The target is the ribonuclease VapC from Pseudomonadota.

Target sequence: MASGYLLDTSVVSVLAPGREVFVPTPLQDWLREHHKQLYLPCIAIAEMAQGIGKLRRAGGVDRADRLDRWLDGLLGTYADRILPLDAQVARLAGQISDAAVAQGRHPGFADVAIAALAQNAGVLLLTCNLKHFEPLGVDCADPLIKLPA

Starting binder: DEDDEDDEDEEYTPEEERRAAEAIEALEEFLYLYIGSPDDTDELLDRLMAAYLANPNVPRRLKRLGRRRYRQFMAALRRRRRQ

Modelled complex:
């Protein structure tokens, strides 16, 4: 049994405001019950910030401002549960990347960094993109398919 | 089935139109928050839409309108990618 859960960007993005109709009630309840065991990768914050910036440049300034406020709230809620990419994790990410390249794969840096964070912390990675992470050898699950135990 | 596009003559209230538009707007915002290949993005959008259609808290009329708007949204998205 994992001691906690790391949410990749795909899962975190489903938690943004106005998306409740897309999240099955059992998953909503599960997230609430396990909220103190949920971790965020610092890389996901970077990805979402980049995307909010892109929306703002595309002319969606009010929408981008709302998402930025939501992101601020997320940082507050998860304050001590955002996993940093420190030197130990960065080294592990490089090893995961090299092993994948040796198998003929070309994973993105964000994916190998997230996989390394999950491995280093000993947590289960929750992602809607199993095909990105299963080849990296990280314990992962898709919560929209099956809730973790 | 193929006849779902012919439901465009069905009249919806302003509230129903607004709620369906808000749902599609939320999916569009997801595109900005999630960075992935077109195929990965489309797959995830389809899964989110499937969850919406399966949600018992969404009225059947709204599901029908939402499905129609989703098809239009995805068609427009794919056209933009080809340009």
């Amino acid at each position: 049994m994992a001691s906690g859960y790391l949410l990749d960007t795909s899962v975190v993005s489903v938690l943004a405001p106005g998306r409740e109709v897309f999240v099955p009630t059992p998953l909503q309840d599960w997230l609430r019950e396990h909220h103190k065991q949920l971790y965020l990768p610092c890389i996901a914050i970077a990805e979402m910030a980049q995307g909010i910036g892109k929306l703002r440049r595309a002319g969606g300034v009010d929408r981008a401002d709302r998402l930025d406020r939501w992101l601020d709230g997320l940082l507050g809620t998860y304050a001590d549960r955002i996993l940093p990419l420190d030197a130990q994790v960065a080294r592990l990410a490089g090893q995961i990347s090299d092993a994948a390249v040796a198998q003929g794969r070309h994973p993105g840096f964000a994916d190998v960094a997230i996989a390394a964070l999950a491995q280093n912390a000993g947590v289960l990675l929750l992602t809607c993109n199993l095909k990105h992470f299963e080849p990296l050898g990280v314990d992962c699950a898709d919560p929209l398919i099956k809730l973790p135990a | 089935d193929e006849d779902d596009e012919d439901d465009e003559d069905e009249e919806y209230t302003p509230e129903e139109e607004r709620r369906a538009a808000e749902a599609i707007e939320a999916l569009e915002e997801f595109l900005y928050l999630y960075i992935g290949s077109p195929d990965d993005t489309d797959e995830l959008l389809d899964r989110l839409m499937a969850a919406y259609l399966a949600n018992p808290n969404v009225p059947r009329r709204l599901k029908r309108l939402g499905r129609r708007r989703y098809r239009q949204f995805m068609a427009a998205l794919r056209r933009r990618r080809r340009q």

All structures and outcomes here come from computation, with nothing measured experimentally.

## Trial 1: positions 26 and 43

With A26D+E43L, binding is expected to stay level with the reference, currently the starting design. On the binder's first helix, Asp26 keeps alanine's backbone hydrogen bond to target Arg19 and adds contact with Gly18. On its second helix, Leu43 gives up glutamate's salt bridge to target Lys131, which suggests that bridge is dispensable. Neither swap is kept.

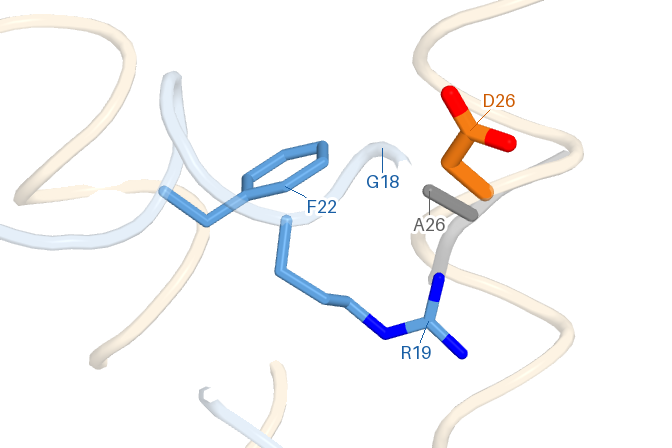
A26D beside target Gly18, Arg19 and Phe22, with the old side chain gray, the new one orange and target residues blue. Each close-up shows one of several predicted models, with close polar atoms joined by dashes; the discussion ignores those that don't recur across predictions.

## Trial 2: positions 32, 34 and 47

Y32A+Y34N+R47Y gives a predicted loss of affinity. Binder Tyr32 lies against target Lys54, Leu55 and Ala58, which alanine cannot reach. In the binder's loop, Asn34 trades tyrosine's hydrogen bond to target Asn129 for bonds to Ser10 and Ser13. On the second helix, Tyr47 still hydrogen-bonds to target Asp142, but loses arginine's salt bridge there and its bond to the Cys128 backbone. Any of these could contribute.

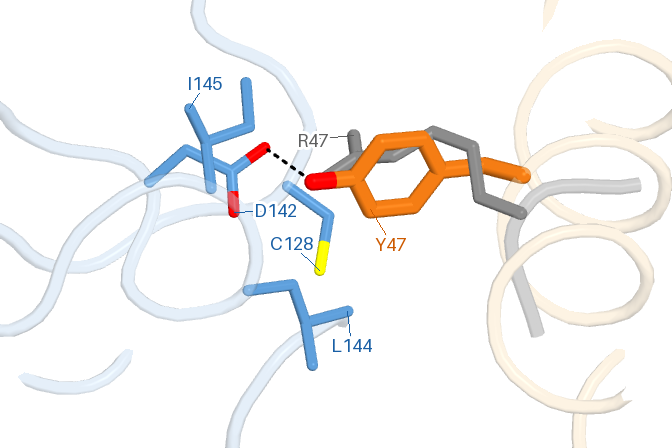
R47Y with target Cys128, Asp142, Leu144 and Ile145.

## Trial 3: positions 25, 34 and 47

If E25M+Y34F+R47G goes ahead, the reference is predicted to remain the better binder. Binder Met25 still touches target Arg63, but lacks glutamate's salt bridge and backbone hydrogen bond to it. Phe34 stays against target Ser10 and Asn129 without a hydroxyl to bond to the latter, and Gly47 loses all of arginine's contacts. Removing so much polar pairing at once plausibly explains the drop.

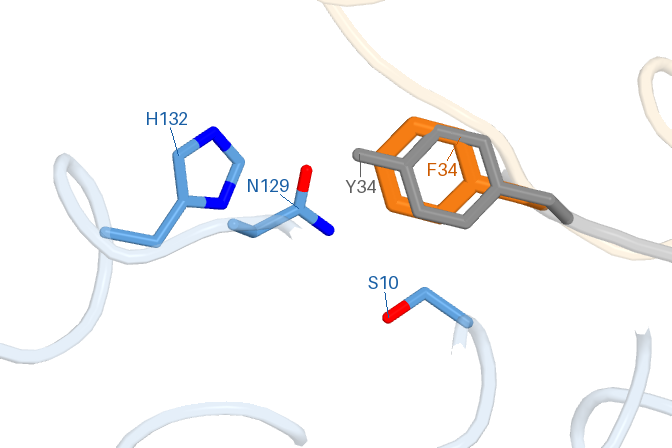
Y34F with target Ser10, Asn129 and His132.

## Trial 4: positions 34 and 55

Once Y34F+N55D is introduced, binding is expected to weaken. Binder Phe34 again lacks the hydrogen bond to target Asn129. After the second helix, binder Asn55 bonds to the backbone of target Val21, whereas Asp55 only grazes that residue, perhaps because a carboxylate has no hydrogen to donate. Binder Ala51 and Val58 also lose touch with target Phe22 and Val21, respectively.

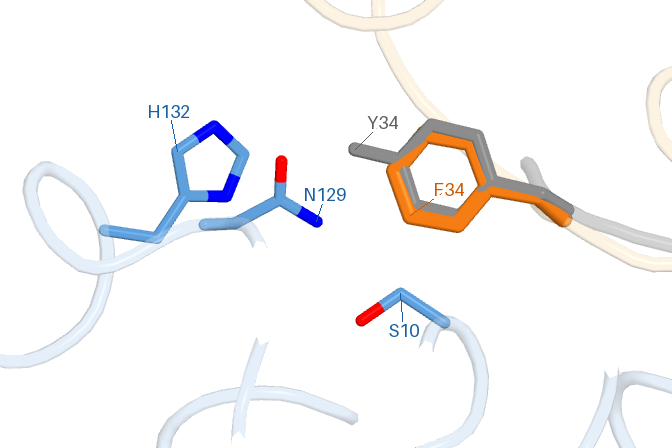
Y34F beside target Ser10, Asn129 and His132.

## Trial 5: positions 29, 33 and 34

E29F+L33I+Y34E comes out at predicted parity, so the reference stands. Binder Glu29 forms salt bridges with target Arg19, Arg63 and Arg66. Phe29 abandons these and settles against target Met48, Ile52 and Leu67, the greasy patch that binder Leu33 normally covers. Ile33 and Glu34 make only glancing contacts. The new ring may be compensating for what its neighbors give up.

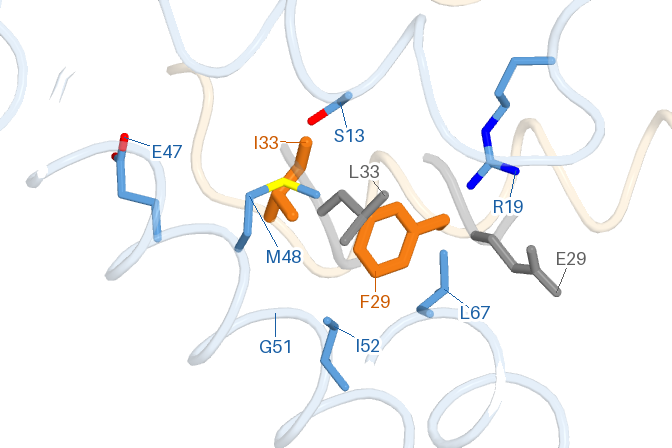
E29F+L33I with target Arg19, Met48, Ile52 and Leu67.

## Trial 6: positions 29, 32 and 51

With E29S+Y32F+A51P, the reference is predicted to be by far the better binder. Binder Ser29 loses the salt bridges without offering a hydrophobic surface in exchange. Phe32 keeps tyrosine's contacts, while Pro51 adds target Pro24 to alanine's contact with Phe22. The lost charge pairing is one suspect, and proline disturbing the binder's second helix is another.

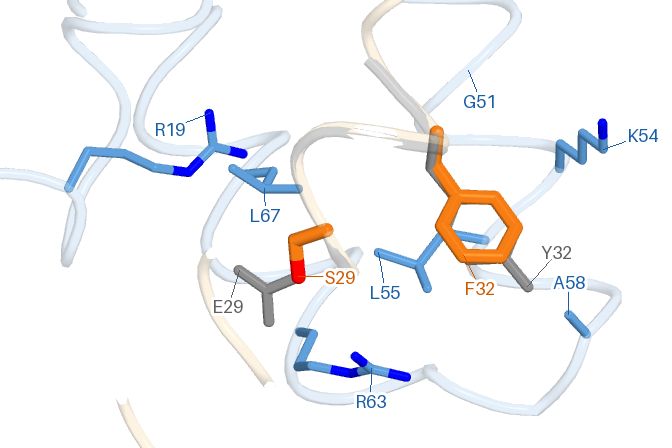
Y32F+E29S with target Arg19, Lys54, Leu55, Ala58 and Arg63.

## Trial 7: positions 28 and 47

E28S+R47Y is expected to reduce binding. On the binder's first helix, Ser28 replaces glutamate's salt bridge to target Arg63 with a hydrogen bond. Tyr47 merely brushes target Ile145 this time, leaving arginine's partners Cys128, Asp142 and Leu144 behind. The ring sits differently from trial 2, so it may lack a well-defined seat.

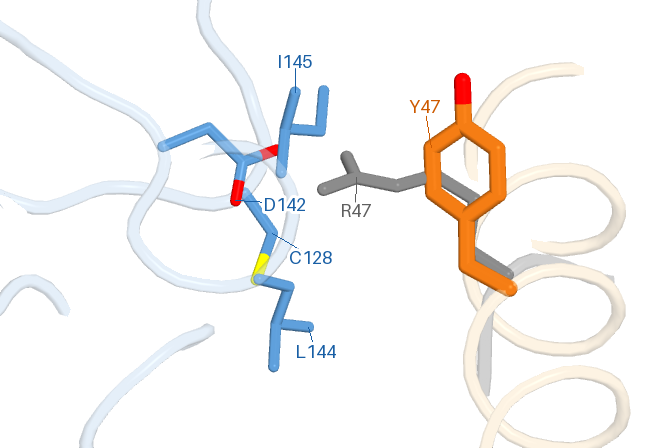
R47Y beside target Cys128, Asp142, Leu144 and Ile145.

## Trial 8: positions 28 and 47

For E28D+R47Q, the prediction is parity, and neither swap is adopted. Binder Asp28 preserves the salt bridge to target Arg63 despite being shorter. Gln47 retains only a hydrogen bond to target Asp142. Set beside trial 7, this suggests that a positive charge at binder position 47 is optional, while the acid at 28 may matter more.

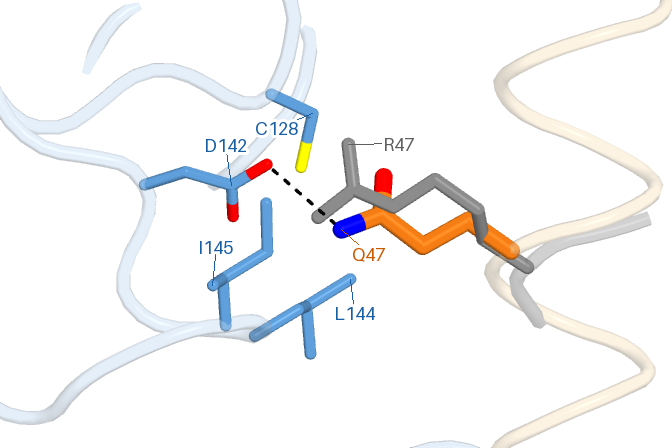
R47Q with target Cys128, Asp142, Leu144 and Ile145.

## Trial 9: positions 32 and 40

If Y32N+D40W goes ahead, the reference should bind far better, according to the model. Binder Asn32 is small and polar, and loses tyrosine's contact with target Leu55 and Ala58. On the second helix, Trp40 still hydrogen-bonds to target His132 and reaches Asn129, but sacrifices aspartate's salt bridge to Lys131. Binder Leu33 also leaves target Ser13, so the disturbance seems to spread.

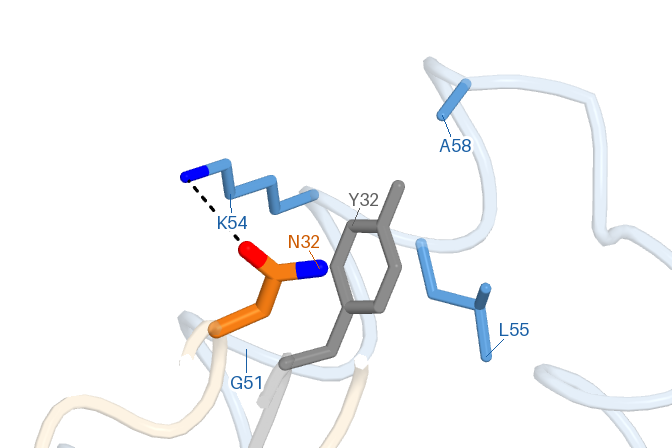
Y32N with target Gly51, Lys54, Leu55 and Ala58.

## Trial 10: positions 27, 28 and 35

With L27N+E28T+I35V, binding is expected to fall sharply. Binder Asn27 still meets target Phe22, but a polar amide is probably a poorer partner for that ring than leucine. Thr28 loses the salt bridge to target Arg63, and binder Glu29 loses its bridge to Arg19. In the loop, Val35 sits closer against target Glu47 than isoleucine does, apparently without making up the difference.

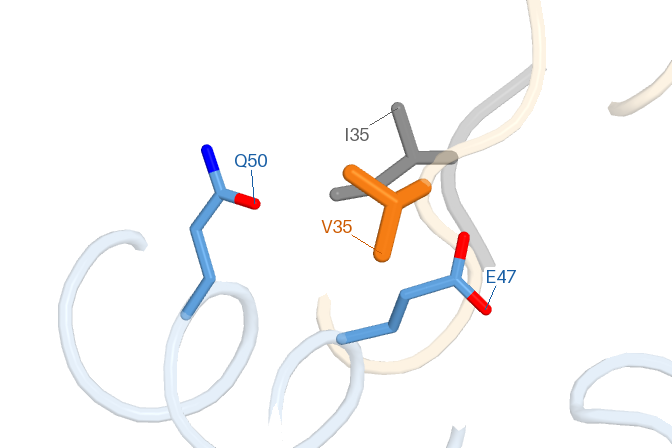
I35V with target Glu47 and Gln50.

## Trial 11: positions 28 and 32

E28L+Y32L brings a large predicted loss of affinity. Binder Leu28 has no lasting contact in place of the salt bridge to target Arg63. Leu32 keeps target Lys54 and Leu55 but misses Ala58. Binder Glu25 and Ala26 also lose their backbone hydrogen bonds to target Arg63 and Arg19, hinting that the first helix is less well seated.

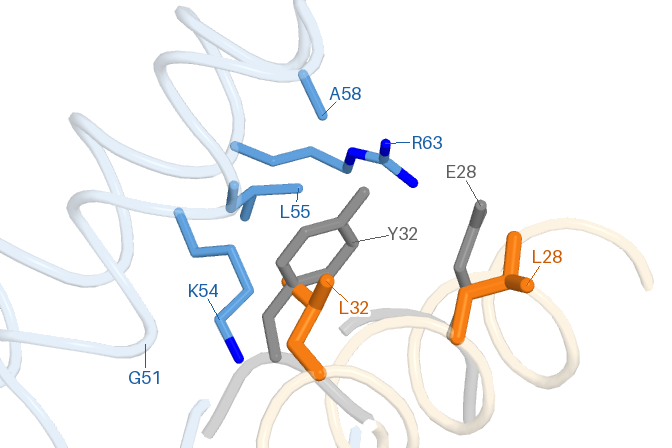
Y32L+E28L with target Lys54, Leu55, Ala58 and Arg63.

## Trial 12: positions 27 and 33

With L27W+L33V in place, the reference is predicted to win by a wide margin. Binder Trp27 touches target Phe22 as leucine does, gaining no new partner for its bulk. Val33 only skims the surface where leucine nestles against target Ser13, Met48, Ile52 and Leu67. Unlike in trial 5, there is no ring at binder position 29 to cover that patch, which may explain the difference.

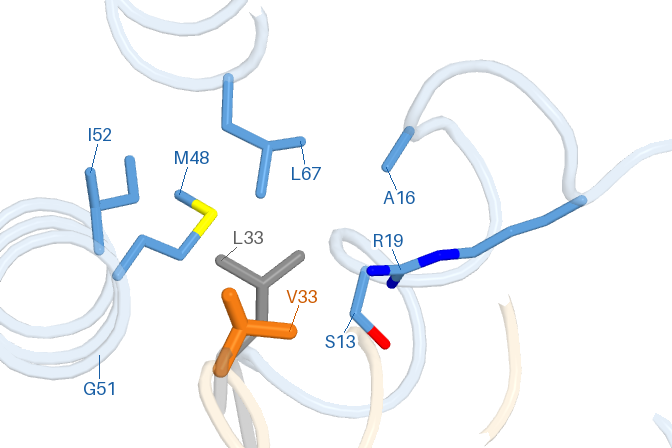
L33V with target Ser13, Met48, Ile52 and Leu67.

## Trial 13: positions 30 and 51

Once F30T+A51N is introduced, binding is expected to increase. On the binder's first helix, Thr30 exchanges phenylalanine's contact with target Ser13 for a hydrogen bond to Arg19. Asn51 keeps alanine's contact with target Phe22, bonds to its backbone and reaches Pro24. Binder Leu33 and Leu48 also gain target Trp70 and Val14, respectively. Small polar side chains seem to suit these spots, and this variant becomes the reference.

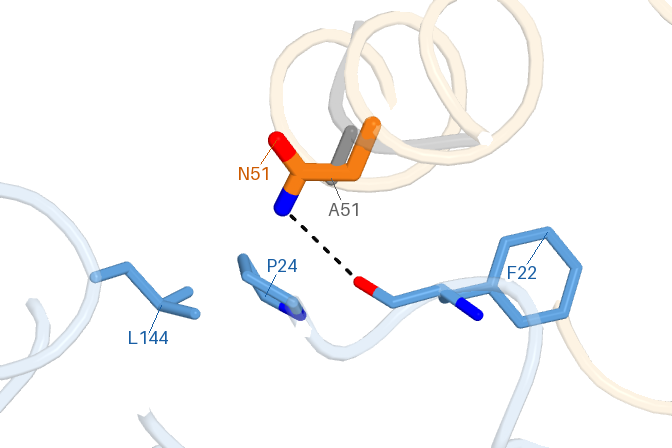
A51N with target Phe22, Pro24 and Leu144.

## Trial 14: positions 29 and 47

E29L+R47F gives predicted parity with the new reference, which stays. Binder Leu29 rests against target Arg19 and Leu67 without glutamate's salt bridges, and Phe47 keeps only arginine's contact with target Leu144. Binder Leu33 loses much of its hydrophobic patch. The contacts don't fully explain the tie, though nonpolar packing may partly replace charge pairing.

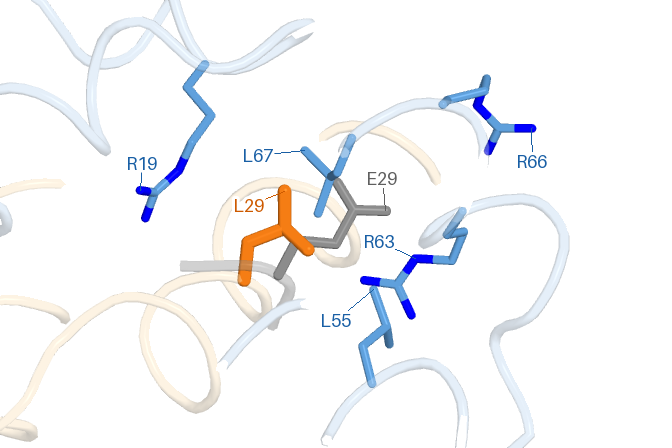
E29L with target Arg19, Arg63, Arg66 and Leu67.

## Trial 15: positions 30 and 62

If T30F+L62V goes ahead, the reference is predicted to be matched, so it is retained. Restoring binder Phe30 recovers the contact with target Ser13 and removes the hydrogen bond to Arg19. Position 62, on the binder's third helix, makes no lasting target contact with either side chain. The tie hints that Asn51 carries much of the gain in trial 13, though L62V clouds the comparison.

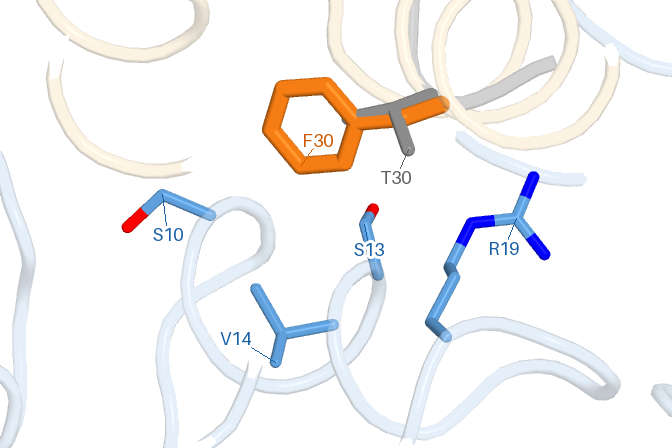
T30F with target Ser10, Ser13, Val14 and Arg19.

## Trial 16: positions 32, 47 and 51

With Y32I+R47H+N51R, binding is expected to decrease. Binder Ile32 keeps target Leu55 but trades Lys54 for Gly51. His47 hydrogen-bonds to target Asp142, without arginine's salt bridge or its bond to the Cys128 backbone. Arg51 stretches to target Leu144 and gives up asparagine's bond to the Phe22 backbone, possibly because it is too long for that geometry.

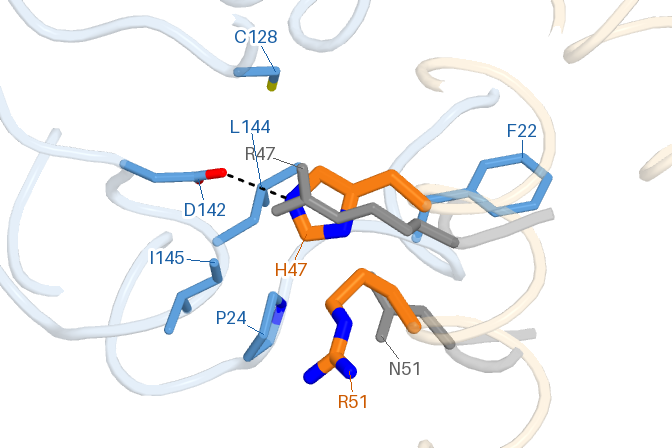
R47H+N51R with target Phe22, Pro24, Cys128, Asp142 and Leu144.

## Trial 17: positions 31, 43 and 62

L31A+E43D+L62V yields a predicted affinity gain and becomes the reference. Binder positions 31 and 62 have no persistent target contact before or after, and Asp43 drops glutamate's salt bridge to target Lys131. Elsewhere, binder Ala23 and Ala26 now meet target Phe22. The swapped residues' own contacts don't explain the gain. A small shift of the first helix might, but no one swap can take the credit.

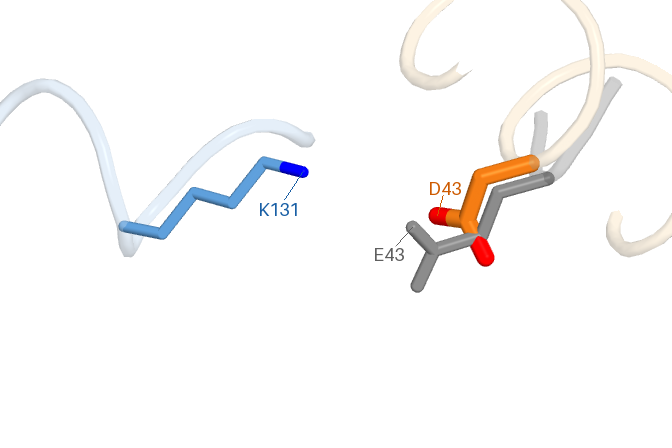
E43D with target Lys131.

## Trial 18: positions 26 and 33

With A26K+L33Q, the variant is predicted to match the reference, and it is not carried forward. Binder Lys26 touches target Gly18 and Phe22 but loses the backbone hydrogen bond to Arg19. Gln33 keeps only target Leu67 among leucine's partners and forms its own bond to Arg19. That bond may offset some of the lost packing.

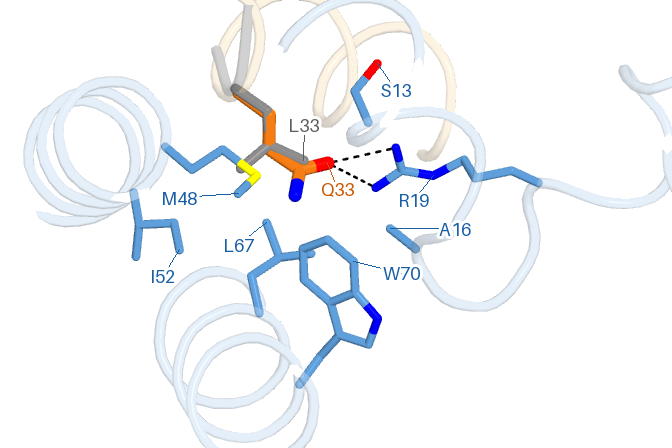
L33Q with target Arg19, Met48, Ile52, Leu67 and Trp70.

## Trial 19: positions 30 and 48

Once T30Q+L48I is introduced, binding is expected to drop. Binder Gln30 keeps the hydrogen bond to target Arg19 and adds one to Ser13. On the second helix, Ile48 holds target Phe22 but loses leucine's contact with Val14, and binder Ala26 loses its backbone bond to Arg19. The extra hydrogen bond apparently does not pay for a poorer fit nearby.

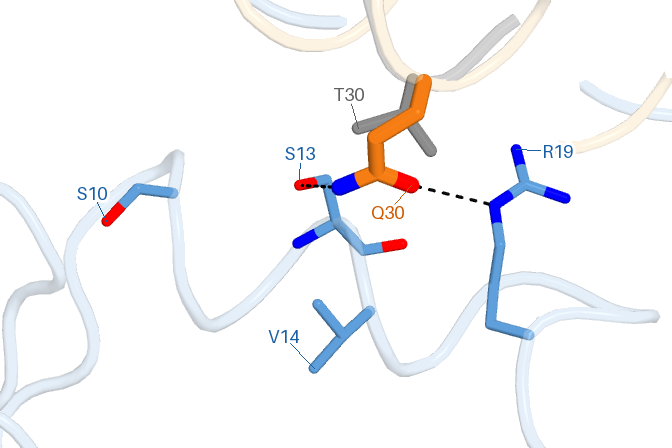
T30Q with target Ser10, Ser13, Val14 and Arg19.

## The resulting design

The best design overall comes from trial 17 and carries F30T+L31A+E43D+A51N+L62V. It is predicted to bind better than the starting design, with a confidently modelled interface.

Final binder: DEDDEDDEDEEYTPEEERRAAEAIEALEETAYLYIGSPDDTDDLLDRLMANYLANPNVPRRVKRLGRRRYRQFMAALRRRRRQ

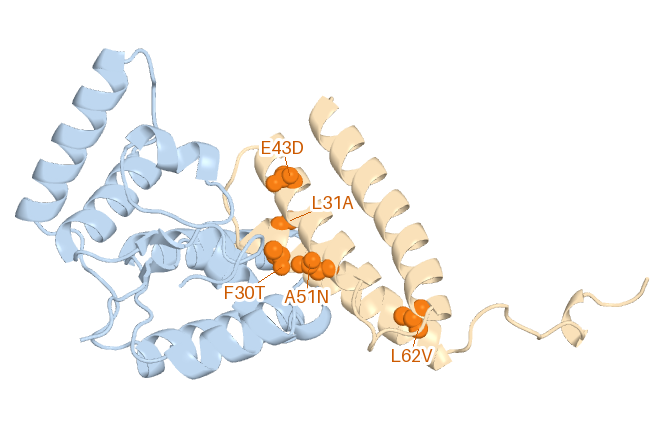
The whole final complex, with the target pale blue, the binder pale orange and side chains that differ from the start as orange spheres.

## What this target wants

Since every trial combines swaps, these preferences are inferences. On the binder's first helix, the predictions favor acids at 25, 28 and 29, facing target Arg63 and Arg19. Aspartate is tolerated at 28, whereas every neutral replacement there belongs to a variant with lower predicted affinity. Phenylalanine and leucine at 29 appear in ties, and serine in a large loss.

The models also favor binder Tyr32 against target Lys54 and Leu55, and Leu33 in the patch formed by target Met48, Ile52, Leu67 and Trp70. Every variant replacing Tyr32 fares worse, while ties at 33 come with a compensating contact. Threonine or phenylalanine serves at 30. In the loop, binder Tyr34 supplies a hydrogen bond to target Asn129.

Around target Val21 and Phe22, the predictions favor binder Leu27, Leu48 and the unvaried Tyr52 for packing, with Asn51 and Asn55 bonding to the target's backbone. Binder Asp40 pairs with target Lys131 and His132. Arg47 pairs with target Asp142, although glutamine and phenylalanine there appear in ties, and the salt bridge from binder position 43 looks expendable.

The predictions argue against stripping several charge pairs at once, shrinking binder Tyr32, shortening Leu33 without covering its patch, or putting proline or arginine at 51.